# Fitting a minibinder to a haloacid dehalogenase-like hydrolase

Covering a protein surface means taking water away from it. That favors hydrocarbon and aromatic groups, but every buried charge or backbone amide needs a new partner. The site considered here, on a haloacid dehalogenase-like hydrolase from Parvimonas, presents all these groups across strands, helices and loops, and a 65-residue minibinder must accommodate them together.

Target sequence: MKAVLFDMDGVIIDSEMFYMKGTYDWISKRGFKGKLEDTFRLIGTNMEGTYNLLYEMLNKKYSISEIDEENRKYFLENPIDYKAILNPYVKEILIFLKEHKIKTAVCSSSPKKTIEKALKDCEILEYFDFIVSSDEVKKANQIQMSI

Starting binder: MTREEFLRAAARIVRARAGPGDSVVVTPGDFPLKSKRIPDELRRRLLALEDSPDPIVIVSPPRRR

Here is the predicted structure of the unmutated complex.
């Protein structure tokens, strides 16, 4: 029996593009005149770096505290839509693997309930034989260190 | 923990759960999931793994530089 392990983030769902589009949406309503591609500068930054870049992009009109509040409010009011960011051909690949009796697993640094919700919303949860969450990796590392 | 360390740890957990007699493919890299040629590429990689005694295929995003 063969198995395939998928990384959920960047493979199953395009989560980075979701956050860039959302950021572009709310800063555009706050006076940003640039393009979506200008938000790609945020990829790979930590939270502090992200807010400093947004401060510059908004022409220093808003404080870091105001930017933090707007960003958190936006994504609370506009939660991730997993089905909308499902990468193309993922379902075709999963069907192919099932037809060839190949077990599938998915992993993510997210909690298990988050992974299950994402897969359920995308209508692909049934294809995965194993889910490996951050919690399970942490437990496995703890057991290995204590032995 | 790096992304690679996480993926290797997850692969070990999957291998342990697969049980005796099951084969799990481990291959560093990614499938071109956004390519219109992805079914052919997946098929070729899976067929090439038929000769491997114990494989896990890891599908991950490209490494950032």

All structures and binding effects here are computed, and none has been tested by experiment.

In the starting model, the binder's first helix lies against target Cys107, Val132 and Val137, and its second against Tyr89, Ile93 and Phe96. A binder strand pairs with the target strand running from Ala3 to Asp7. Every change is made in the binder, and each mutant is compared with the working design, the best one found up to that point.

## p.Leu33Val and p.Val59Gln

Both changes fall in loops. Leu33 rests on target Val11 and Ile93, while Val59 touches target Phe6 and Val11 and shares backbone hydrogen bonds with Leu5 and Asp7. Predicted affinity is essentially unchanged, and the starting design stays.

Val33 contacts target Val11, Asn87 and Val90, but Gln59 only grazes the surface. The strand pairing shifts, with binder Ile56 and Ile58 taking over from Val57, which may offset the losses.

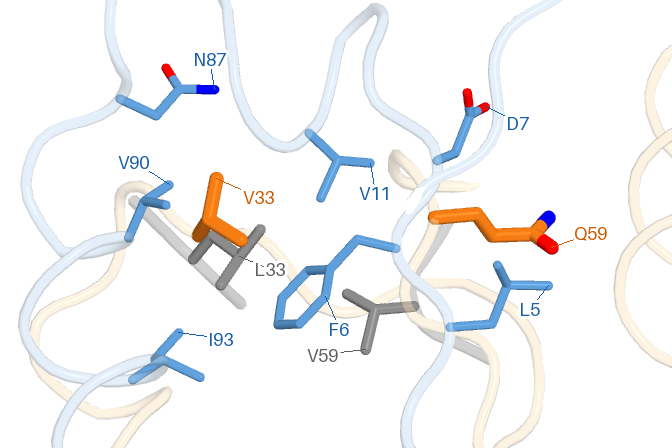
The p.Leu33Val and p.Val59Gln changes near target Phe6, Val11 and Ile93, with old side chains gray, new ones orange and target residues blue. Only one of the repeated predictions is pictured each time, with dashes for its possible hydrogen bonds; the text counts only contacts that most of the models share.

## p.Ala10Glu

Ala10, in the first helix, sets its methyl group against target Cys107 and Val132. With glutamate here, computed binding goes down. The mutant has no reliable pose, so its contacts cannot be read, but a longer, charged side chain probably suits this nonpolar patch poorly.

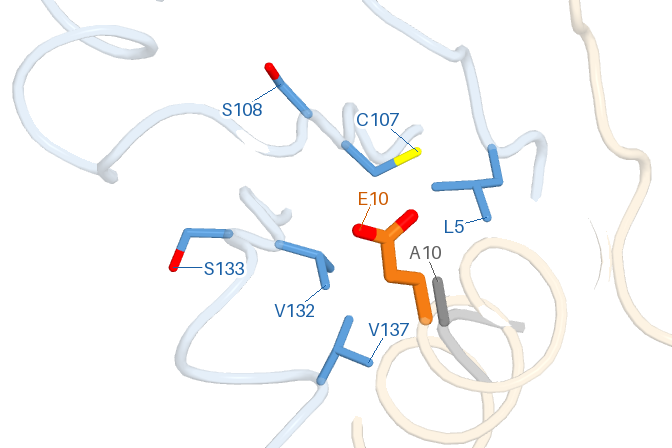
The p.Ala10Glu change beside target Cys107 and Val132.

## p.Ala10His

Histidine now replaces the same alanine facing target Cys107 and Val132. This mutant is inferior by the score, and its placement is again uncertain. Since histidine is mostly uncharged, limited room may explain both results better than charge alone.

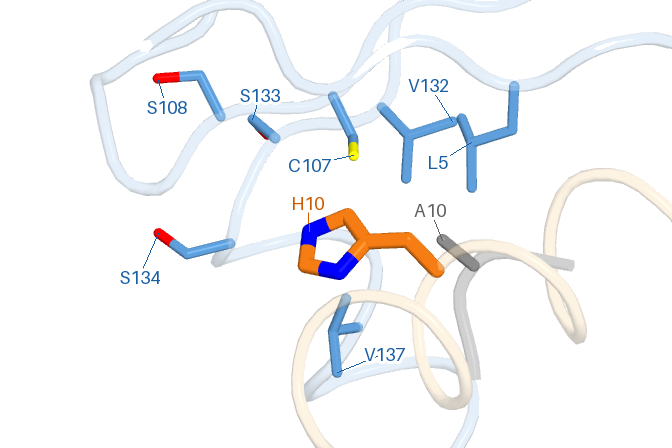
The p.Ala10His change among target Cys107, Val132 and Val137.

## p.Pro39Ala

Pro39 sits early in the second helix, touching target Glu92. Alanine is predicted to stabilize the complex greatly, and this mutant becomes the working design.

Ala39 lies against target Tyr89 and Ile93. Binder Leu33 gains backbone hydrogen bonds to target Val11 and Tyr89, and binder Val14 reaches target Leu5, while binder Val57 loses its strand pairing. Removing proline's ring frees the backbone and restores an amide hydrogen, which plausibly lets the helix and preceding loop settle differently.

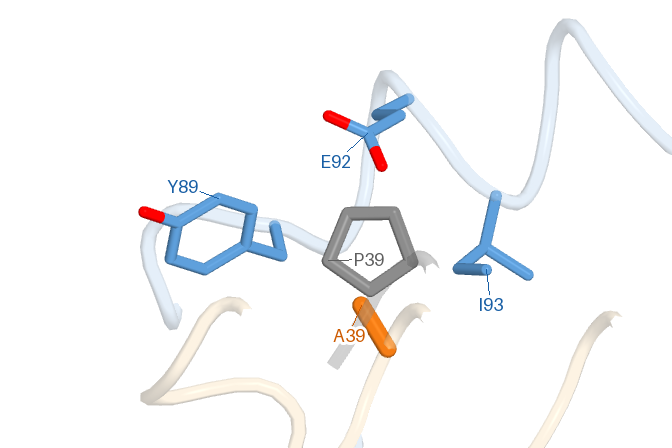
The p.Pro39Ala change near target Tyr89, Glu92 and Ile93, with the old binder superimposed on the new pose.

## p.Leu33Asn

Besides its backbone bonds, the Leu33 loop residue now nestles among target Val11, Tyr89, Val90 and Ile93. Predicted affinity falls sharply with asparagine, so leucine stays.

Asn33 retains only the Val90 contact and the backbone bond to Tyr89. Asparagine is close to leucine in size, but its amide is costly to remove from water. Because valine was tolerated in the earlier double mutant, nonpolar character seems to matter more than exact shape.

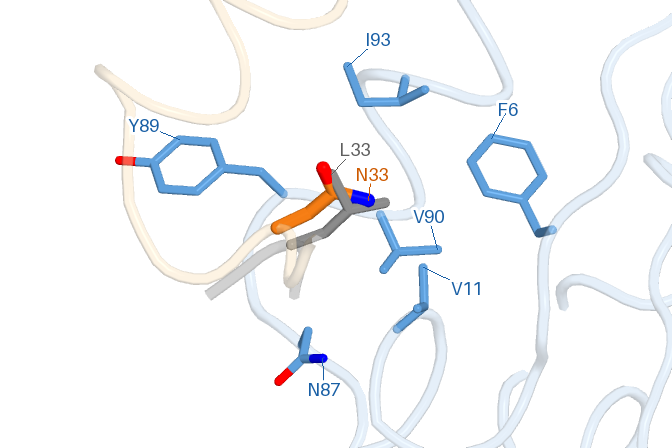
The p.Leu33Asn change among target Val11, Tyr89, Val90 and Ile93.

## p.Arg3Tyr and p.Ala10Phe

In the first helix, Arg3 forms salt bridges with target Asp7 and Glu16 and a hydrogen bond to the Asp9 backbone. Ala10 still faces target Cys107 and Val132. Together, the changes are predicted to destabilize the complex severely.

Tyr3 offers only a hydrogen bond to Asp7. Phe10 extends its contacts to target Ser133, Ser134 and Val137, but the binder shifts and its Phe6 leaves target Cys107 and Ser108. Crowding would agree with the other position 10 mutants, although its cost cannot be separated from that of the lost salt bridges.

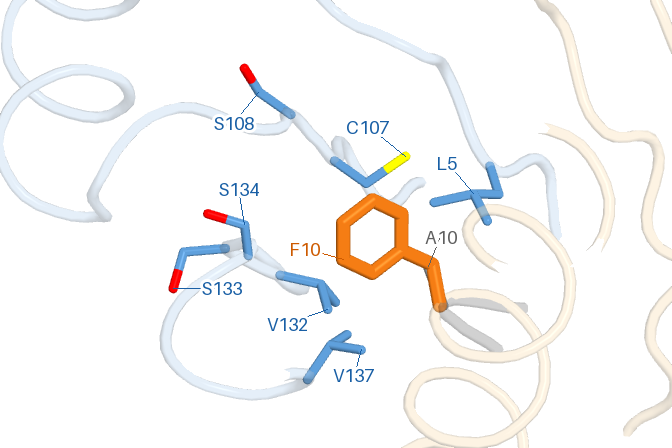
The p.Ala10Phe change near target Cys107, Val132, Ser134 and Val137.

## p.Leu47Glu

Leu47, in the second helix, leans on target Phe96. Predicted affinity is lower with glutamate. Glu47 still touches the ring, but binder Arg43 loses contact with target Ile93, and binder Leu46 with target Val4. A carboxylate beside an aromatic ring may be unfavorable enough to unsettle the helix.

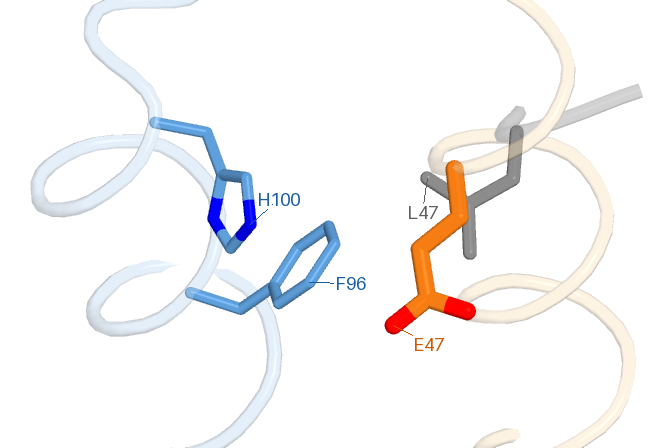
The p.Leu47Glu change near target Phe96 and His100.

## p.Ala18Val

Ala18, at the end of the first helix, just brushes target Lys103 and Phe130. Valine leaves computed binding about level and is not retained. It does pack against Phe130, but binder Arg17 loses its hydrogen bond to the target Ile131 backbone, so the effects may cancel.

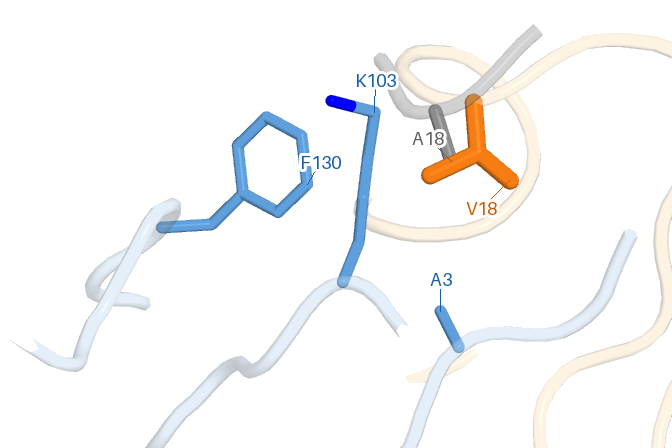
The p.Ala18Val change near target Lys103 and Phe130.

## p.Glu50Gly

Glu50, late in the second helix, makes a hydrogen bond involving the backbone with target Lys2. With glycine, computed binding goes down steeply.

Gly50 scarcely reaches Lys2, and the binder moves, costing its Arg17 the bonds to target Ile131 and Glu136. Glycine's flexibility probably loosens the helix end, with consequences across the interface.

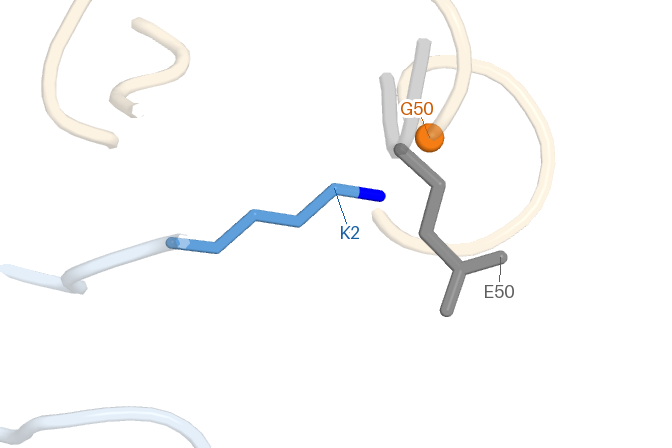
The p.Glu50Gly change beside target Lys2.

## p.Pro28His

The loop residue Pro28 makes only glancing contact with target Val11. Histidine scores about the same, and proline stays. His28 merely skims target Asp7 and Val11, suggesting that this side chain contributes little. Binder Arg3 loses its salt bridge to target Glu16 without evident cost.

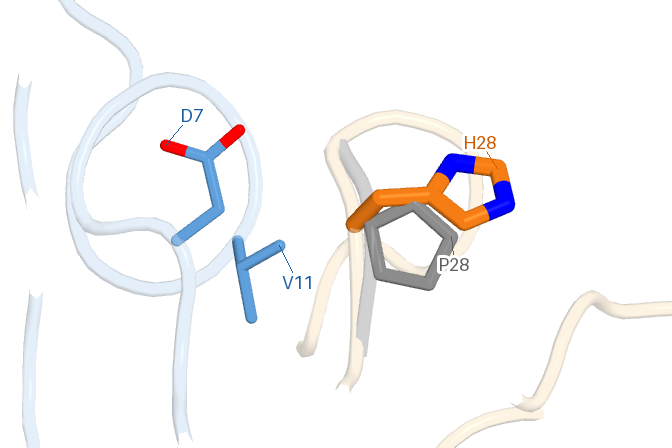
The p.Pro28His change near target Asp7 and Val11.

## p.Leu47Pro

Proline is the next replacement for Leu47, the helical residue touching target Phe96. Predicted affinity hardly moves, and the working design is kept.

Pro47 has no persistent target contact, while binder Leu33 gains one with target Phe6. Leucine's packing thus appears dispensable, and glutamate's penalty more likely came from the charge it introduced. The contacts do not explain why the helix tolerates proline.

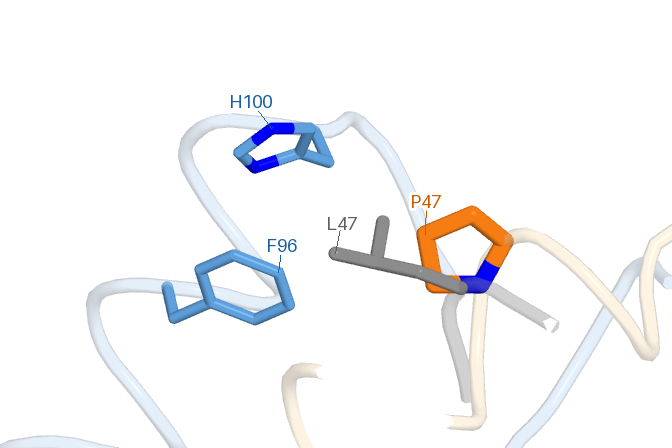
The p.Leu47Pro change near target Phe96 and His100.

## p.Glu50Arg

Arginine replaces Glu50, reversing the charge at the backbone link to target Lys2. Predicted affinity rises, and the change joins p.Pro39Ala in the working design.

Arg50 keeps that link. Binder Asp22 and Ser23 gain hydrogen bonds to target Met1 and Lys2, respectively, and binder Ala18 packs against target Phe130. Arginine, like glutamate and unlike glycine, supports a helix, but it makes no new salt bridge, so its advantage is probably indirect.

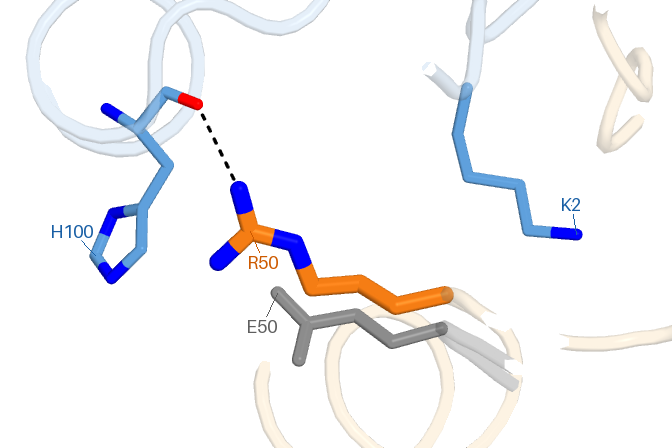
The p.Glu50Arg change near target Lys2 and His100.

## p.Leu42Gln

Leu42 projects from the second helix onto target Ile93. The glutamine mutant is far inferior by the score. Gln42 hardly meets Ile93, and binder Val14 and Asp22 lose contact with target Leu5 and Met1, respectively. A polar amide seems a poor substitute in this hydrocarbon contact.

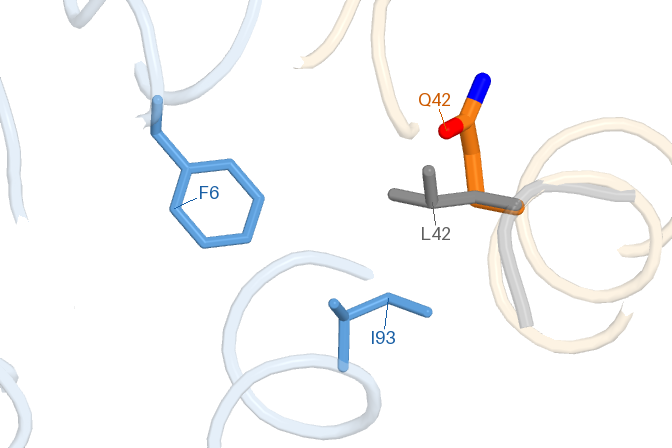
The p.Leu42Gln change near target Phe6 and Ile93.

## p.Val26Tyr

Val26, in the binder's first strand, rests against target Leu5. Tyrosine is predicted to destabilize the complex.

Tyr26 finds no lasting target contact, and its neighbor Thr27 loses a backbone hydrogen bond to target Asp7. The large ring may not fit where valine did, disturbing the strand pairing.

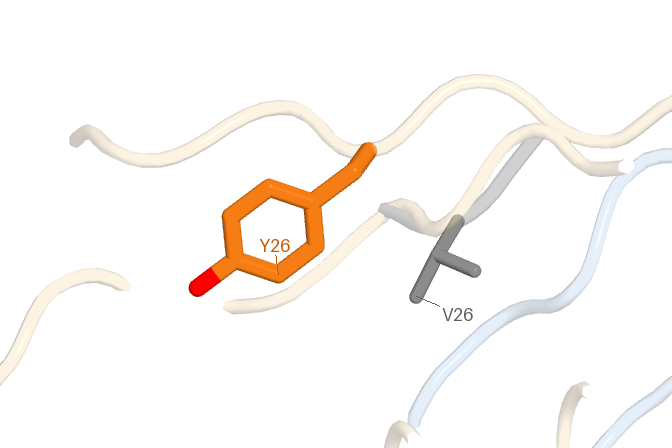
The p.Val26Tyr change, with the old binder superimposed on the new pose and no target residue close enough to draw.

## p.Pro28Asn

Asparagine replaces Pro28, which lightly touches target Asp7 and Val11. Computed binding holds steady, and the change is not kept. Asn28 makes the same faint contacts, and binder Asp22 and Thr27 each lose a hydrogen bond. As with histidine, the side chain seems too peripheral to matter much.

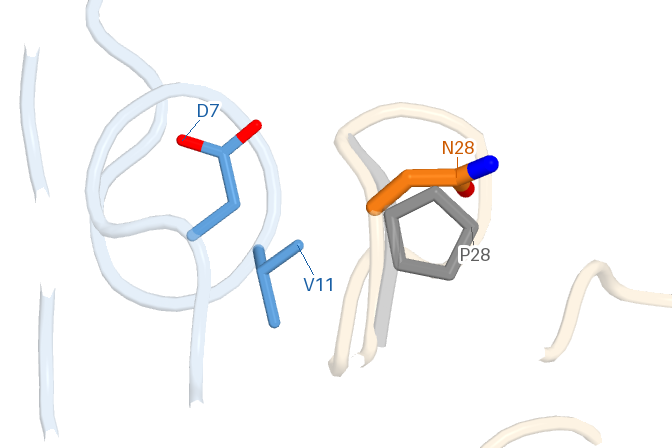
The p.Pro28Asn change near target Asp7 and Val11.

## p.Lys34His and p.Leu46Asn

The loop residue Lys34 forms a salt bridge with target Asp14 and touches Asn87. Leu46, in the second helix, contacts target Val4 and Phe96. Predicted affinity is much lower for the double mutant.

No dependable pose emerges. Losing either the positive charge or the nonpolar packing could be responsible, and this mutant cannot distinguish them.

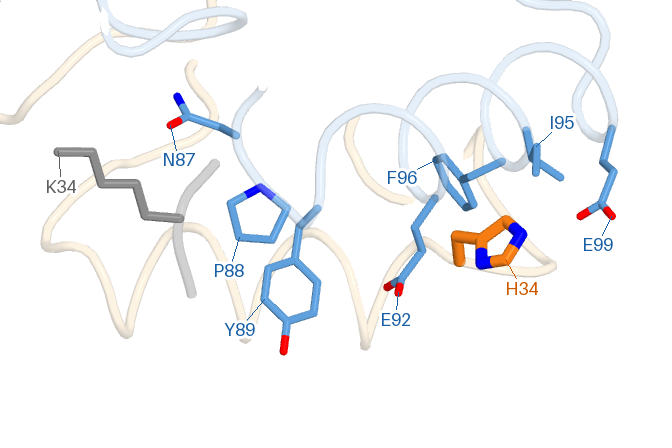
The p.Lys34His change near target Asn87, Pro88 and Tyr89, with the mutant superimposed on the earlier design's pose.

## p.Thr27Leu and p.Lys36Arg

Thr27, in the first strand, touches target Phe6 and pairs through its backbone with Leu5 and Asp7. Lys36, at the start of the second helix, lies on target Tyr89. Computed binding goes up, and both changes enter the working design.

Leu27 preserves the pairing and packs against target Val4, Phe6 and Val11. Arg36 keeps the Tyr89 contact and adds a salt bridge to target Glu92. Both broader nonpolar coverage and the new ion pair could help, but neither change is tested alone.

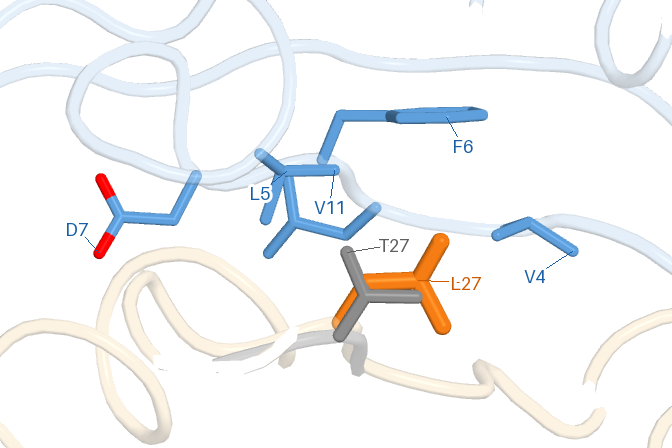
The p.Thr27Leu change among target Val4, Phe6 and Val11.

## The resulting design

The best design carries p.Thr27Leu, p.Lys36Arg, p.Pro39Ala and p.Glu50Arg. Its modeled interface is confident, and its predicted affinity is far higher than that of the start.

Final binder: MTREEFLRAAARIVRARAGPGDSVVVLPGDFPLKSRRIADELRRRLLALRDSPDPIVIVSPPRRR

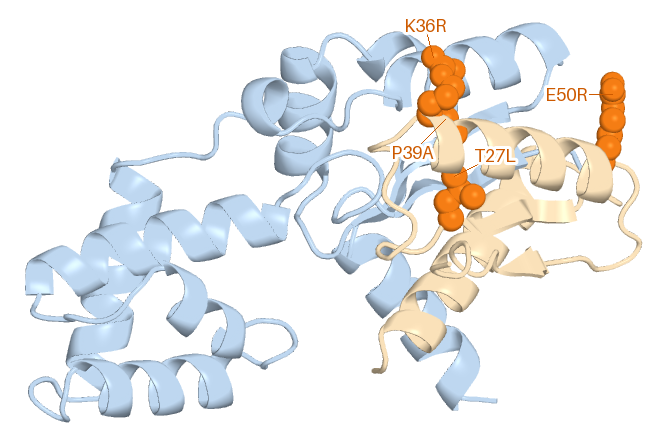
The final complex, with the target pale blue, the binder pale orange and side chains that differ from the start shown as orange spheres.

## What the predictions favor

The predictions favor a binder strand paired with the target's Lys2 to Asp7 stretch, with compact valine at binder position 26 and, tentatively, leucine at 27. Nonpolar side chains are preferred at binder positions 33 and 42, against the target's Val11 and Ile93 surface, and probably at 46, beside target Phe96. Position 10 does best with small alanine facing target Cys107 and Val132. In the second helix, alanine is preferred to proline at 39, and arginine to glutamate at 50.

Around this core, the best model pairs binder Arg3, Arg17, Lys34 and Arg36 with target Asp7, Glu136, Asp14 and Glu92, respectively, though none of these positions is changed in isolation. Binder positions 18 and 28 accept the replacements tried. The predictions argue against bulk at positions 10 and 26, polar amides at 33 and 42, glutamate at 47 and glycine at 50.